# Mutating a helical minibinder against a metallophosphoesterase

The target is a metallophosphoesterase from *Merdimmobilis hominis*, possibly a single domain of the full protein. The site takes in a helical stretch from V160 to S165, the loop residue L168, a second helix around E182 and K186, and strands from K203 to Y208 that are linked by P205 and P206.

Target sequence: MIYITGDMHGDFSRFHDVKKAHIKKGDTLIICGDFGFLWEGSKKEEATLKKIGKLPYQVLFVDGSHENHKLLLSYPETDFAGDRARNLSGSLYLLRRGGIYTIEEKTIFAFGGGVSTDENASRNNEDYLLPSAEEIERASHLLAEHGDKVDFIVTHDAPVRLQRSVDLEDADHLDHLHTFLEEVSKTITFKQWYCGKYHLNRKIPPRYHMLFTDVVKVE

Starting binder: MSKIIKSLLEEYEEAKELYKKALKKSEESGSTNEEEKEYQKQLADYLATLKRIIELEIKAENQ

Computed backbone of the complex, before any changes:
């Protein structure tokens, strides 16, 4: 089974909520950015990452704005589920922007990143919040190789249509990540799109789900 | 009609059918709880958003 949740902001108690959702050994949890367990690179943080990596299910995340991107990118890349991912510890992986992963016979397009409005956003990450042209081009090419079709999409930030459909104070701040995600929403066939960032637990039919503290099972 | 506009229209029609179904359920039951009200509101807002995006795409293609 695959479960998805939103921003954790380094709060380990959120895994108690995951347990309450009846996640089992061998299942998968995907976190829609703002993972937030790696800020300073301290021994305490490394011990926490190790605890997460020893959970009986695998933990995957896309990057958000509340991350130390330089430290995240220092972890080794490895083959994972048909694409590349960074292994932080055990079964804990950072999914790369534009990766397409096959998990339990479902294809998943992952694309992290996003500009934060939080004035306390992570240091050393300001240059990493928006995607590079290379990241966008690689993602677009890989989607085309998959026939412009995936089973579901996991991002941190949201396409323009979602931002405009909810009452968000910053919904009018458009950047090229929003433009790219909107292009994906227009051109790619998918069953469900899960995203974080906005601290909303809100289903937007027919195929979008904004997540924060809710833990949802992919059907 | 472009592939993009066709895709948006298909999503609009799907959301519209979900909205009609939700309204019919509320009418038949005679009540609407808070979860159902939020679902209906989100669909209505999304339909308005899609309609605006479709209009902008048609306008852009006619230029």
């Amino acid at each position: 089974m695959i479960y998805i949740t939103g921003d954790m902001h380094g709060d380990f108690s959120r895994f108690h909520d995951v347990k309450k959702a009846h996640i089992k050994k061998g299942d998968t949890l995907i976190i829609c950015g703002d993972f937030g367990f790696l800020w300073e690179g301290s021994k305490k943080e490394e011990a926490t990452l190790k605890k997460i990596g020893k959970l009986p299910y695998q933990v995957l995340f896309v990057d958000g704005s509340h991350e130390n991107h330089k430290l995240l990118l220092s972890y080794p890349e490895t083959d994972f589920a048909g694409d590349r991912a960074r292994n932080l510890s055990g079964s804990l992986y950072l999914l790369r922007r534009g990766g397409i992963y096959t998990i339990e016979e479902k294809t998943i397009f992952a694309f992290g990143g996003g500009v934060s409005t939080d004035e306390n956003a992570s240091r050393n990450n300001e240059d990493y919040l928006l995607p590079s042209a290379e990241e966008i081009e690689r993602a677009s090419h890989l989607l085309a190789e998959h026939g412009d079709k995936v089973d579901f999409i996991v991002t941190h930030d949201a396409p323009v249509r979602l931002q405009r459909s909810v009452d968000l104070e910053d919904a009018d701040h458009l950047d090229h990540l929003h433009t790219f995600l909107e292009e994906v929403s227009k051109t790619i066939t998918f069953k469900q799109w899960y995203c974080g960032k906005y601290h909303l637990n809100r289903k937007i039919p027919p195929r979008y789900h904004m997540l924060f503290t809710d833990v949802v099972k992919v059907e | 009609m472009s592939k993009i506009i066709k895709s948006l229209l298909e999503e609009y029609e799907e959301a519209k059918e979900l909205y009609k179904k939700a309204l019919k359920k509320s009418e038949e039951s005679g009540s609407t709880n808070e979860e159902e009200k939020e679902y209906q509101k989100q669909l209505a807002d999304y339909l308005a958003t899609l309609k605006r995006i479709i209009e902008l795409e048609i306008k852009a293609e006619n230029q």

The binder has 63 residues in two helices, so residues numbered in the hundreds are the target's. Every structure and binding outcome here is computed, and none is measured. Each step mutates the working design, the best one so far.

## Step 1: Q42→D, Y46→W, T49→A

All three sit on helix 2. Q42 rests against R202, T49 against R161, and Y46 against R161, I204, P206 and Y208. When the mutations are modeled together, the complex is destabilized. No reliable binding mode emerges and no single mutation can be blamed, so the starting design stays.

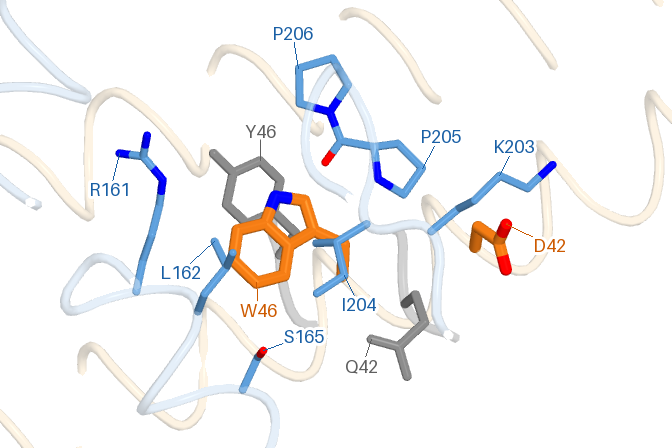
Y46→W and Q42→D near target R161, K203, I204 and P205, with old side chains gray, new ones orange and target residues blue. Dashes in these pictures mark polar contacts in a single prediction; the text follows the consensus of the predictions, so the two can differ.

## Step 2: Y46→W

Now only the tyrosine lying between R161 and the I204–Y208 segment changes. Applied alone, Y46→W is predicted to benefit binding, and it enters the working design.

The binder shifts, with W46 on R161 and I204. S7 gains a hydrogen bond to R161 and contact with K186, and L8 meets R161, while E38 and Q42 lose R202 and E14 stops packing against P206. The larger ring probably favors a seating that engages helix 1 better.

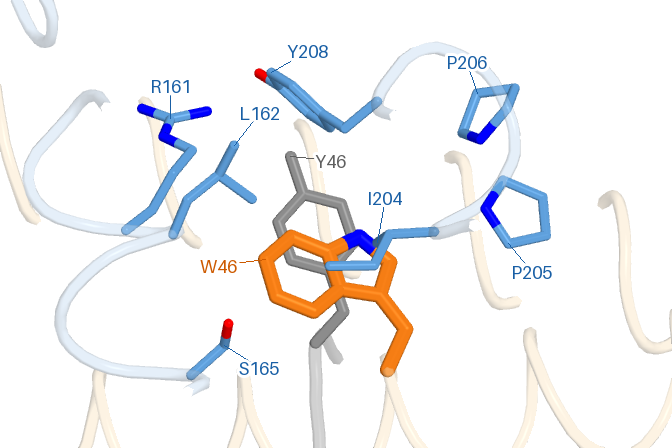
Y46→W beside target R161, I204, P206 and Y208.

## Step 3: S7→D, K21→E, T49→I

S7 hydrogen-bonds to R161 and touches K186, K21 has no stable partner, and T49 now lies against S165. All told, this variant is predicted to bind much more weakly and is dropped. The model cannot place it with confidence. Crowding at position 7 or 49 is plausible, but the effects cannot be separated.

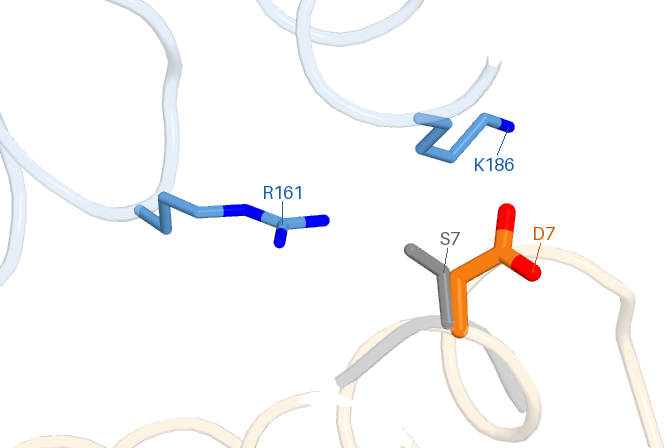
S7→D, laid onto the earlier pose, near target R161 and K186.

## Step 4: E14→M

E14, on helix 1, forms a salt bridge with R207. It would seem that methionine leaves predicted affinity far lower, so glutamate stays. No dependable pose is found, presumably because methionine has the length but no charge to offer the arginine.

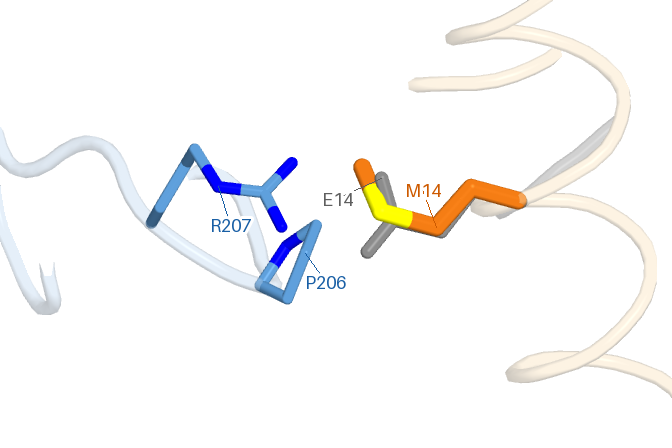
E14→M, overlaid on the earlier pose, with target P206 and R207.

## Step 5: I53→M

I53, on helix 2, packs against R164 and L168. When methionine is modeled, the complex is essentially unaffected, and isoleucine is retained. M53 touches R161 and R164, E11 gains a salt bridge to R207, and L56 loses L168. These changes may roughly cancel.

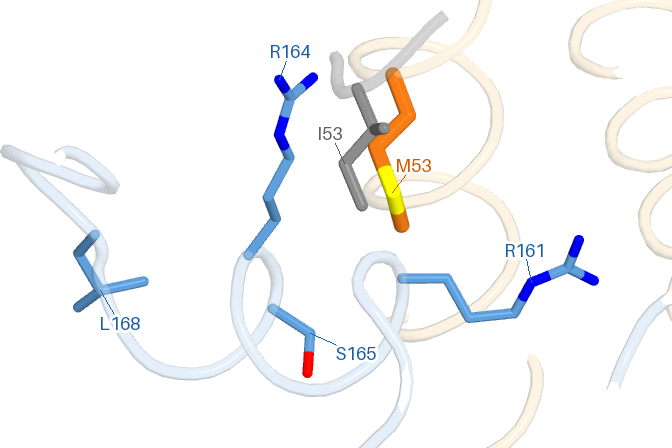
I53→M among target R161, R164, S165 and L168.

## Step 6: E14→D

This mutation shortens the partner of R207 by one methylene while keeping its charge. It is predicted to be highly detrimental and is rejected. The binder has no well-defined placement, which suggests that the carboxylate needs glutamate's reach to meet the arginine.

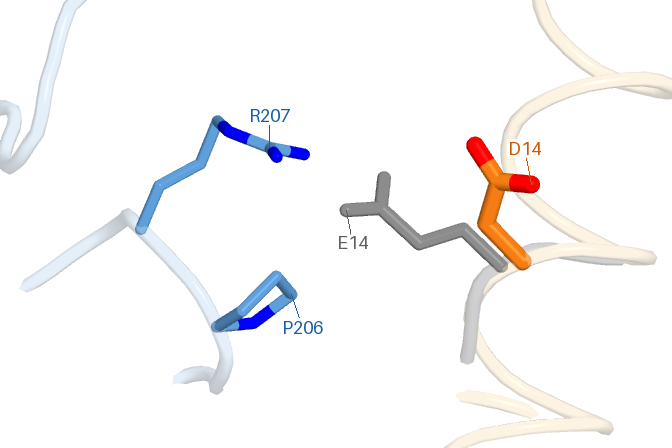
E14→D, laid onto the earlier pose, near target P206 and R207.

## Step 7: I53→R

Arginine replaces the isoleucine resting on R164 and L168. The variant is expected to bind far more weakly and is discarded. It yields no convincing complex. Methionine fits here, so the likely trouble is a positive charge beside R164 and R161.

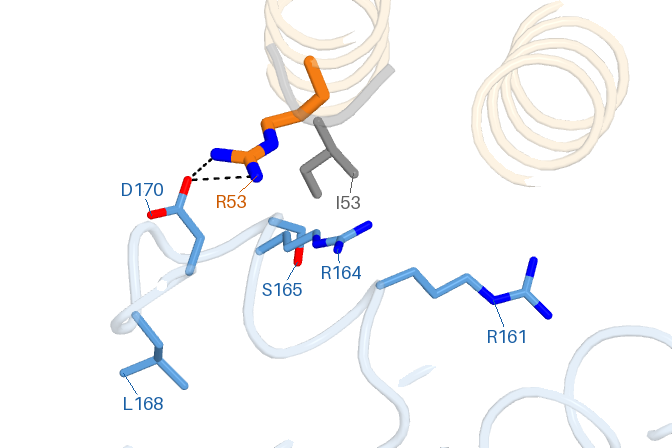
I53→R near target R161, R164, L168 and D170.

## Step 8: I4→F

I4, near the start of helix 1, has had no persistent target contact since the binder shifted. Phenylalanine appears to leave predicted affinity much higher, and it joins the working design. F4 packs against V160 and E182. The ring probably spans a gap that isoleucine cannot, burying surface and anchoring this end of the helix.

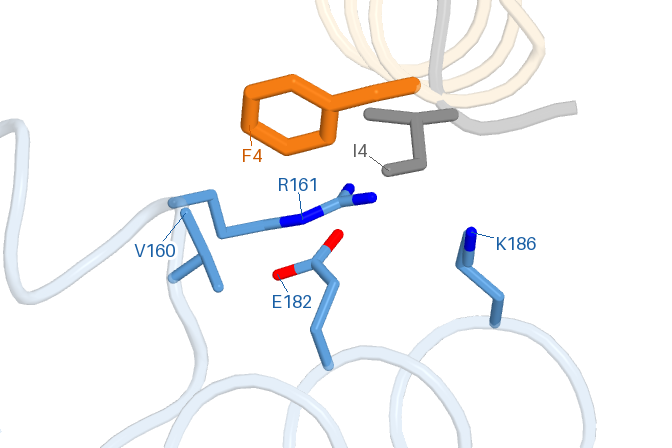
I4→F with target V160, R161, E182 and K186.

## Step 9: A15→V, K16→L, K21→E

None of these helix 1 residues makes lasting contact with the target. When the three mutations are modeled, the complex is stabilized, and all are carried forward.

V15 just grazes P205 and P206, while L16 and E21 stay clear of the target. W46 now lies against L162 and S165 as well as R161 and I204. A subtle repacking may be responsible, but no one mutation can take the credit.

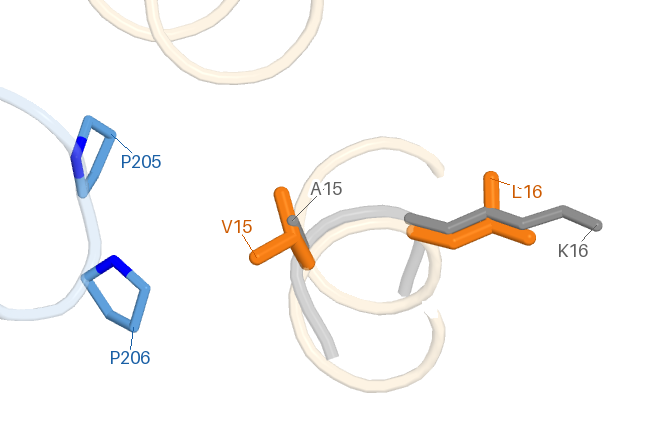
A15→V and K16→L, with target P205 and P206.

## Step 10: L43→D

L43, on helix 2, covers P205. Aspartate here is predicted to be severely detrimental, and leucine stays. The model finds no trustworthy pose. A proline ring offers a nonpolar surface, so a carboxylate against it would probably shed water with nothing to pair with.

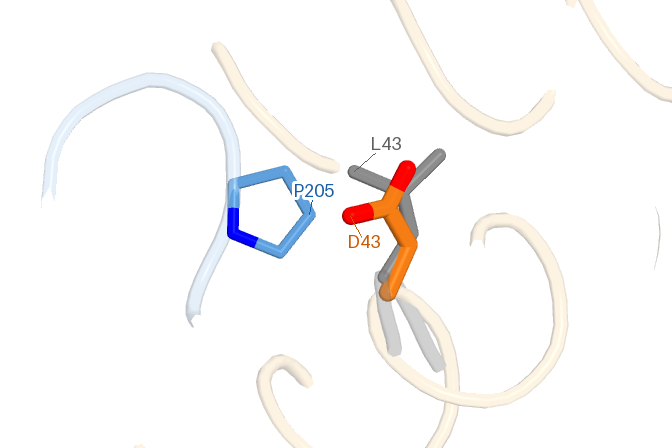
L43→D, superimposed on the earlier pose, beside target P205.

## Step 11: F4→I, V15→A, W46→Y

Three positions revert to their starting residues. F4 currently contacts V160, R161 and E182, V15 skims the prolines, and W46 touches R161, L162, S165 and I204. Taken together, the reversions are predicted to weaken binding greatly and are not kept.

The binder shifts, putting I4 on K186 and T187 and extending Y46 toward P205, P206 and Y208. S7 trades its hydrogen bond to R161 for one to the K186 backbone, L8 loses R161, and R52 approaches the like-charged R164. This fits the idea that F4 and W46 support the more favorable seating.

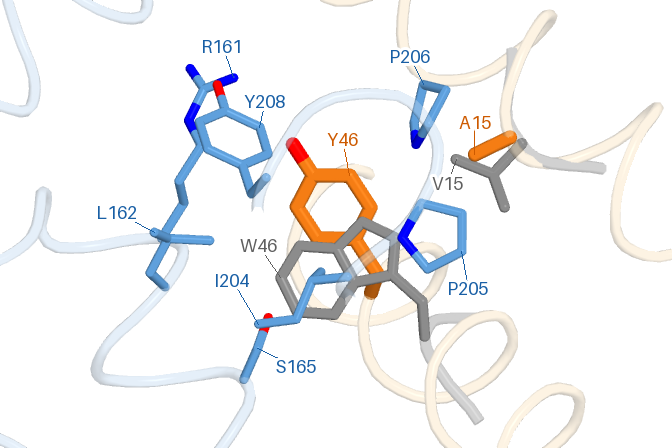
W46→Y and V15→A near target R161, I204, P205, P206 and Y208.

## Step 12: T49→V

T49 sits against S165. Valine seems to leave predicted affinity about where it was, so threonine remains. The similarly shaped V49 keeps that contact, suggesting that the hydroxyl contributes little.

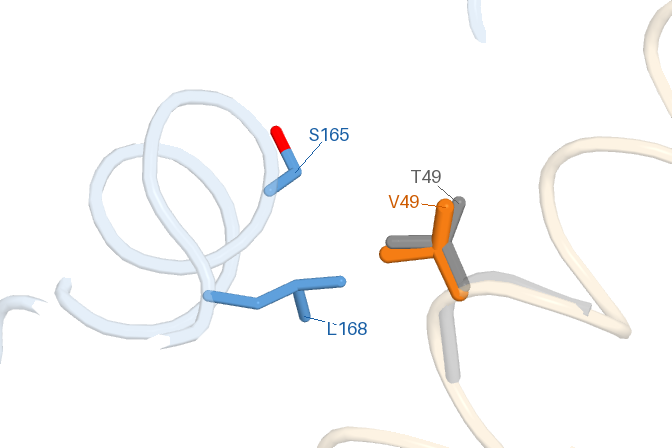
T49→V beside target S165 and L168.

## Step 13: E13→N

E13, on helix 1, has no regular partner on the target. With asparagine modeled, the complex is virtually unaffected, and the working design stands. N13 makes no lasting contact either, so this charge is probably dispensable.

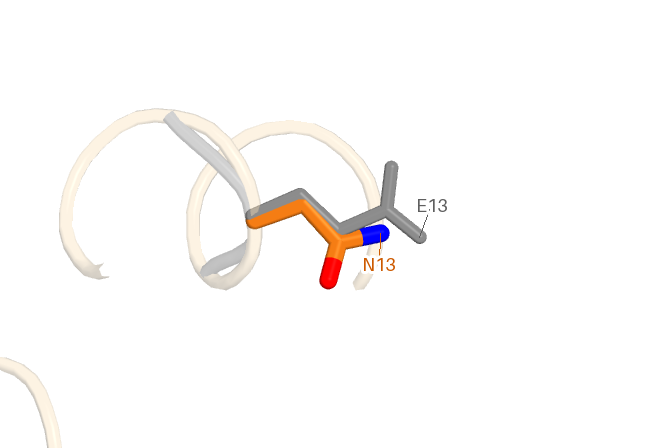
E13→N, with no target residue close enough to draw.

## Step 14: L18→P

L18 packs against P206 from helix 1. Proline is predicted to be very harmful to binding and is rejected. P18 no longer holds that contact and, lacking a backbone amide hydrogen, probably distorts the helix too.

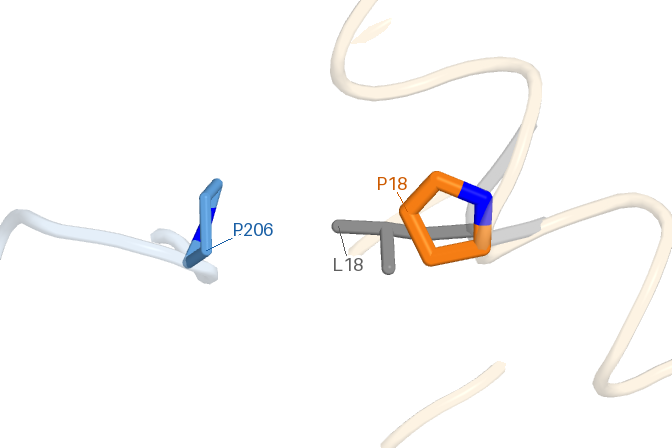
L18→P opposite target P206.

## Step 15: R52→Q

R52, on helix 2, leans on L168. Overall, the glutamine variant is expected to bind much the same, and arginine stays. Q52 also reaches L168, so the contact likely depends on the side chain's carbon stem more than its charge.

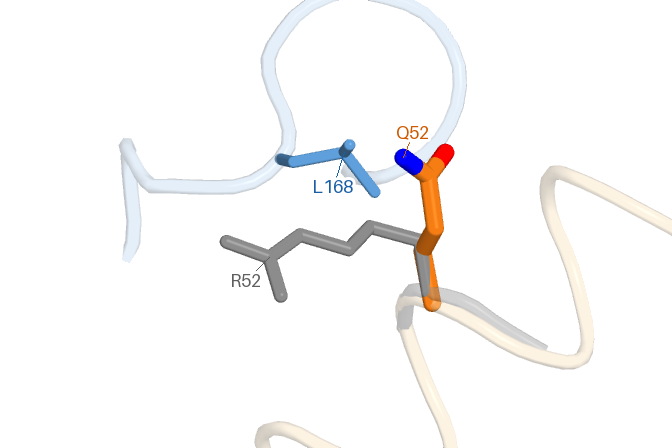
R52→Q next to target L168.

## Step 16: Q42→D

Q42 now touches K203 and P205. It would seem that aspartate leaves predicted affinity roughly unchanged, and it is not adopted. D42 keeps P205 but loses K203, forming no salt bridge with it. This mutation from step 1 is thus tolerated alone, at least in the present background.

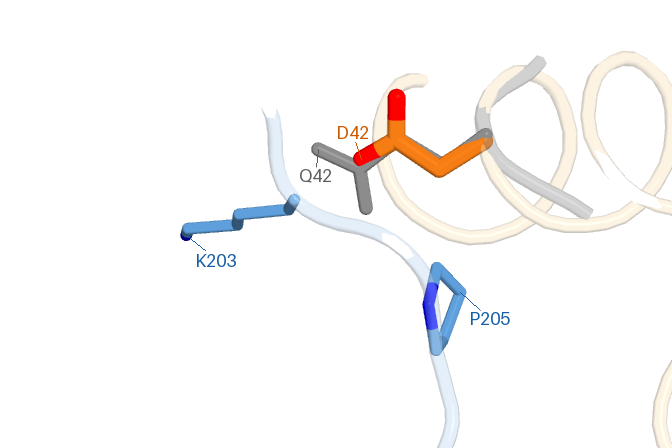
Q42→D near target K203 and P205.

## Step 17: E14→N

A shorter, neutral amide replaces the glutamate paired with R207. In the model, the complex is strongly destabilized, so E14 remains. Again no reliable pose appears. Together with methionine and aspartate, this suggests that the position needs both charge and length.

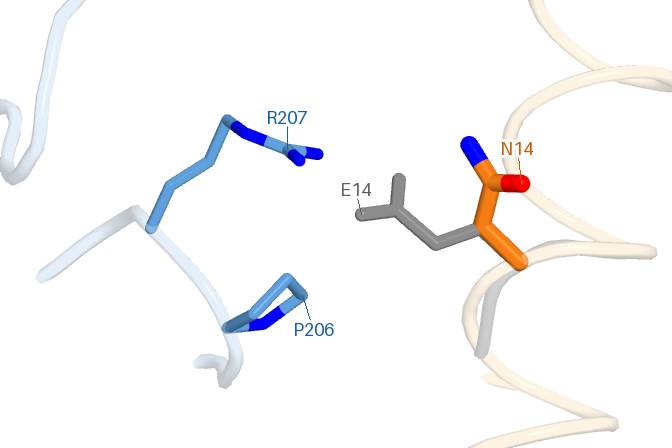
E14→N, laid onto the earlier pose, with target P206 and R207.

## Step 18: W46→F

W46 bridges R161, L162 and S165 on one side and I204 on the other. Phenylalanine is predicted to be detrimental, and tryptophan is kept. F46 touches only I204 and Y208, and F4 loses R161 while I53 gains it. A single ring seems too small to engage both sides.

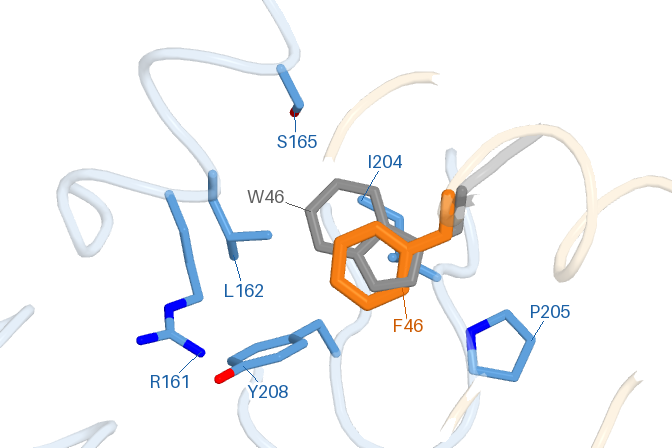
W46→F among target R161, L162, S165, I204 and Y208.

## The resulting design

The best design is the one from step 9, carrying I4→F, A15→V, K16→L, K21→E and Y46→W. It has a confidently modeled interface and is predicted to bind far better than the starting binder.

Final sequence: MSKFIKSLLEEYEEVLELYKEALKKSEESGSTNEEEKEYQKQLADWLATLKRIIELEIKAENQ

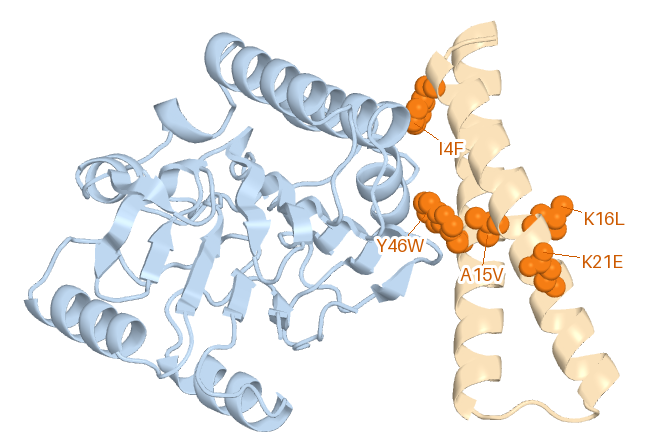
The final complex, with the target pale blue, the binder pale orange and side chains that differ from the start as orange spheres.

## What this target wants from a binder

The predictions favor two aromatic anchors: phenylalanine at binder position 4, against V160, R161 and E182, and tryptophan at 46, spanning from the R161 helix to I204. They favor glutamate at 14 to reach R207, and leucines at 18 and 43 to cover P206 and P205. At 53, beside R164, a nonpolar isoleucine or methionine serves.

The modeled interface also has S7, L8 and E11 gathered around R161, and E57 paired with R164, though none is tested alone. Positions 13, 42, 49 and 52 each tolerate a modest substitution.

The models argue against a shorter or neutral residue at 14, a smaller ring at 46, a negative charge at 43, a positive charge at 53 and proline at 18.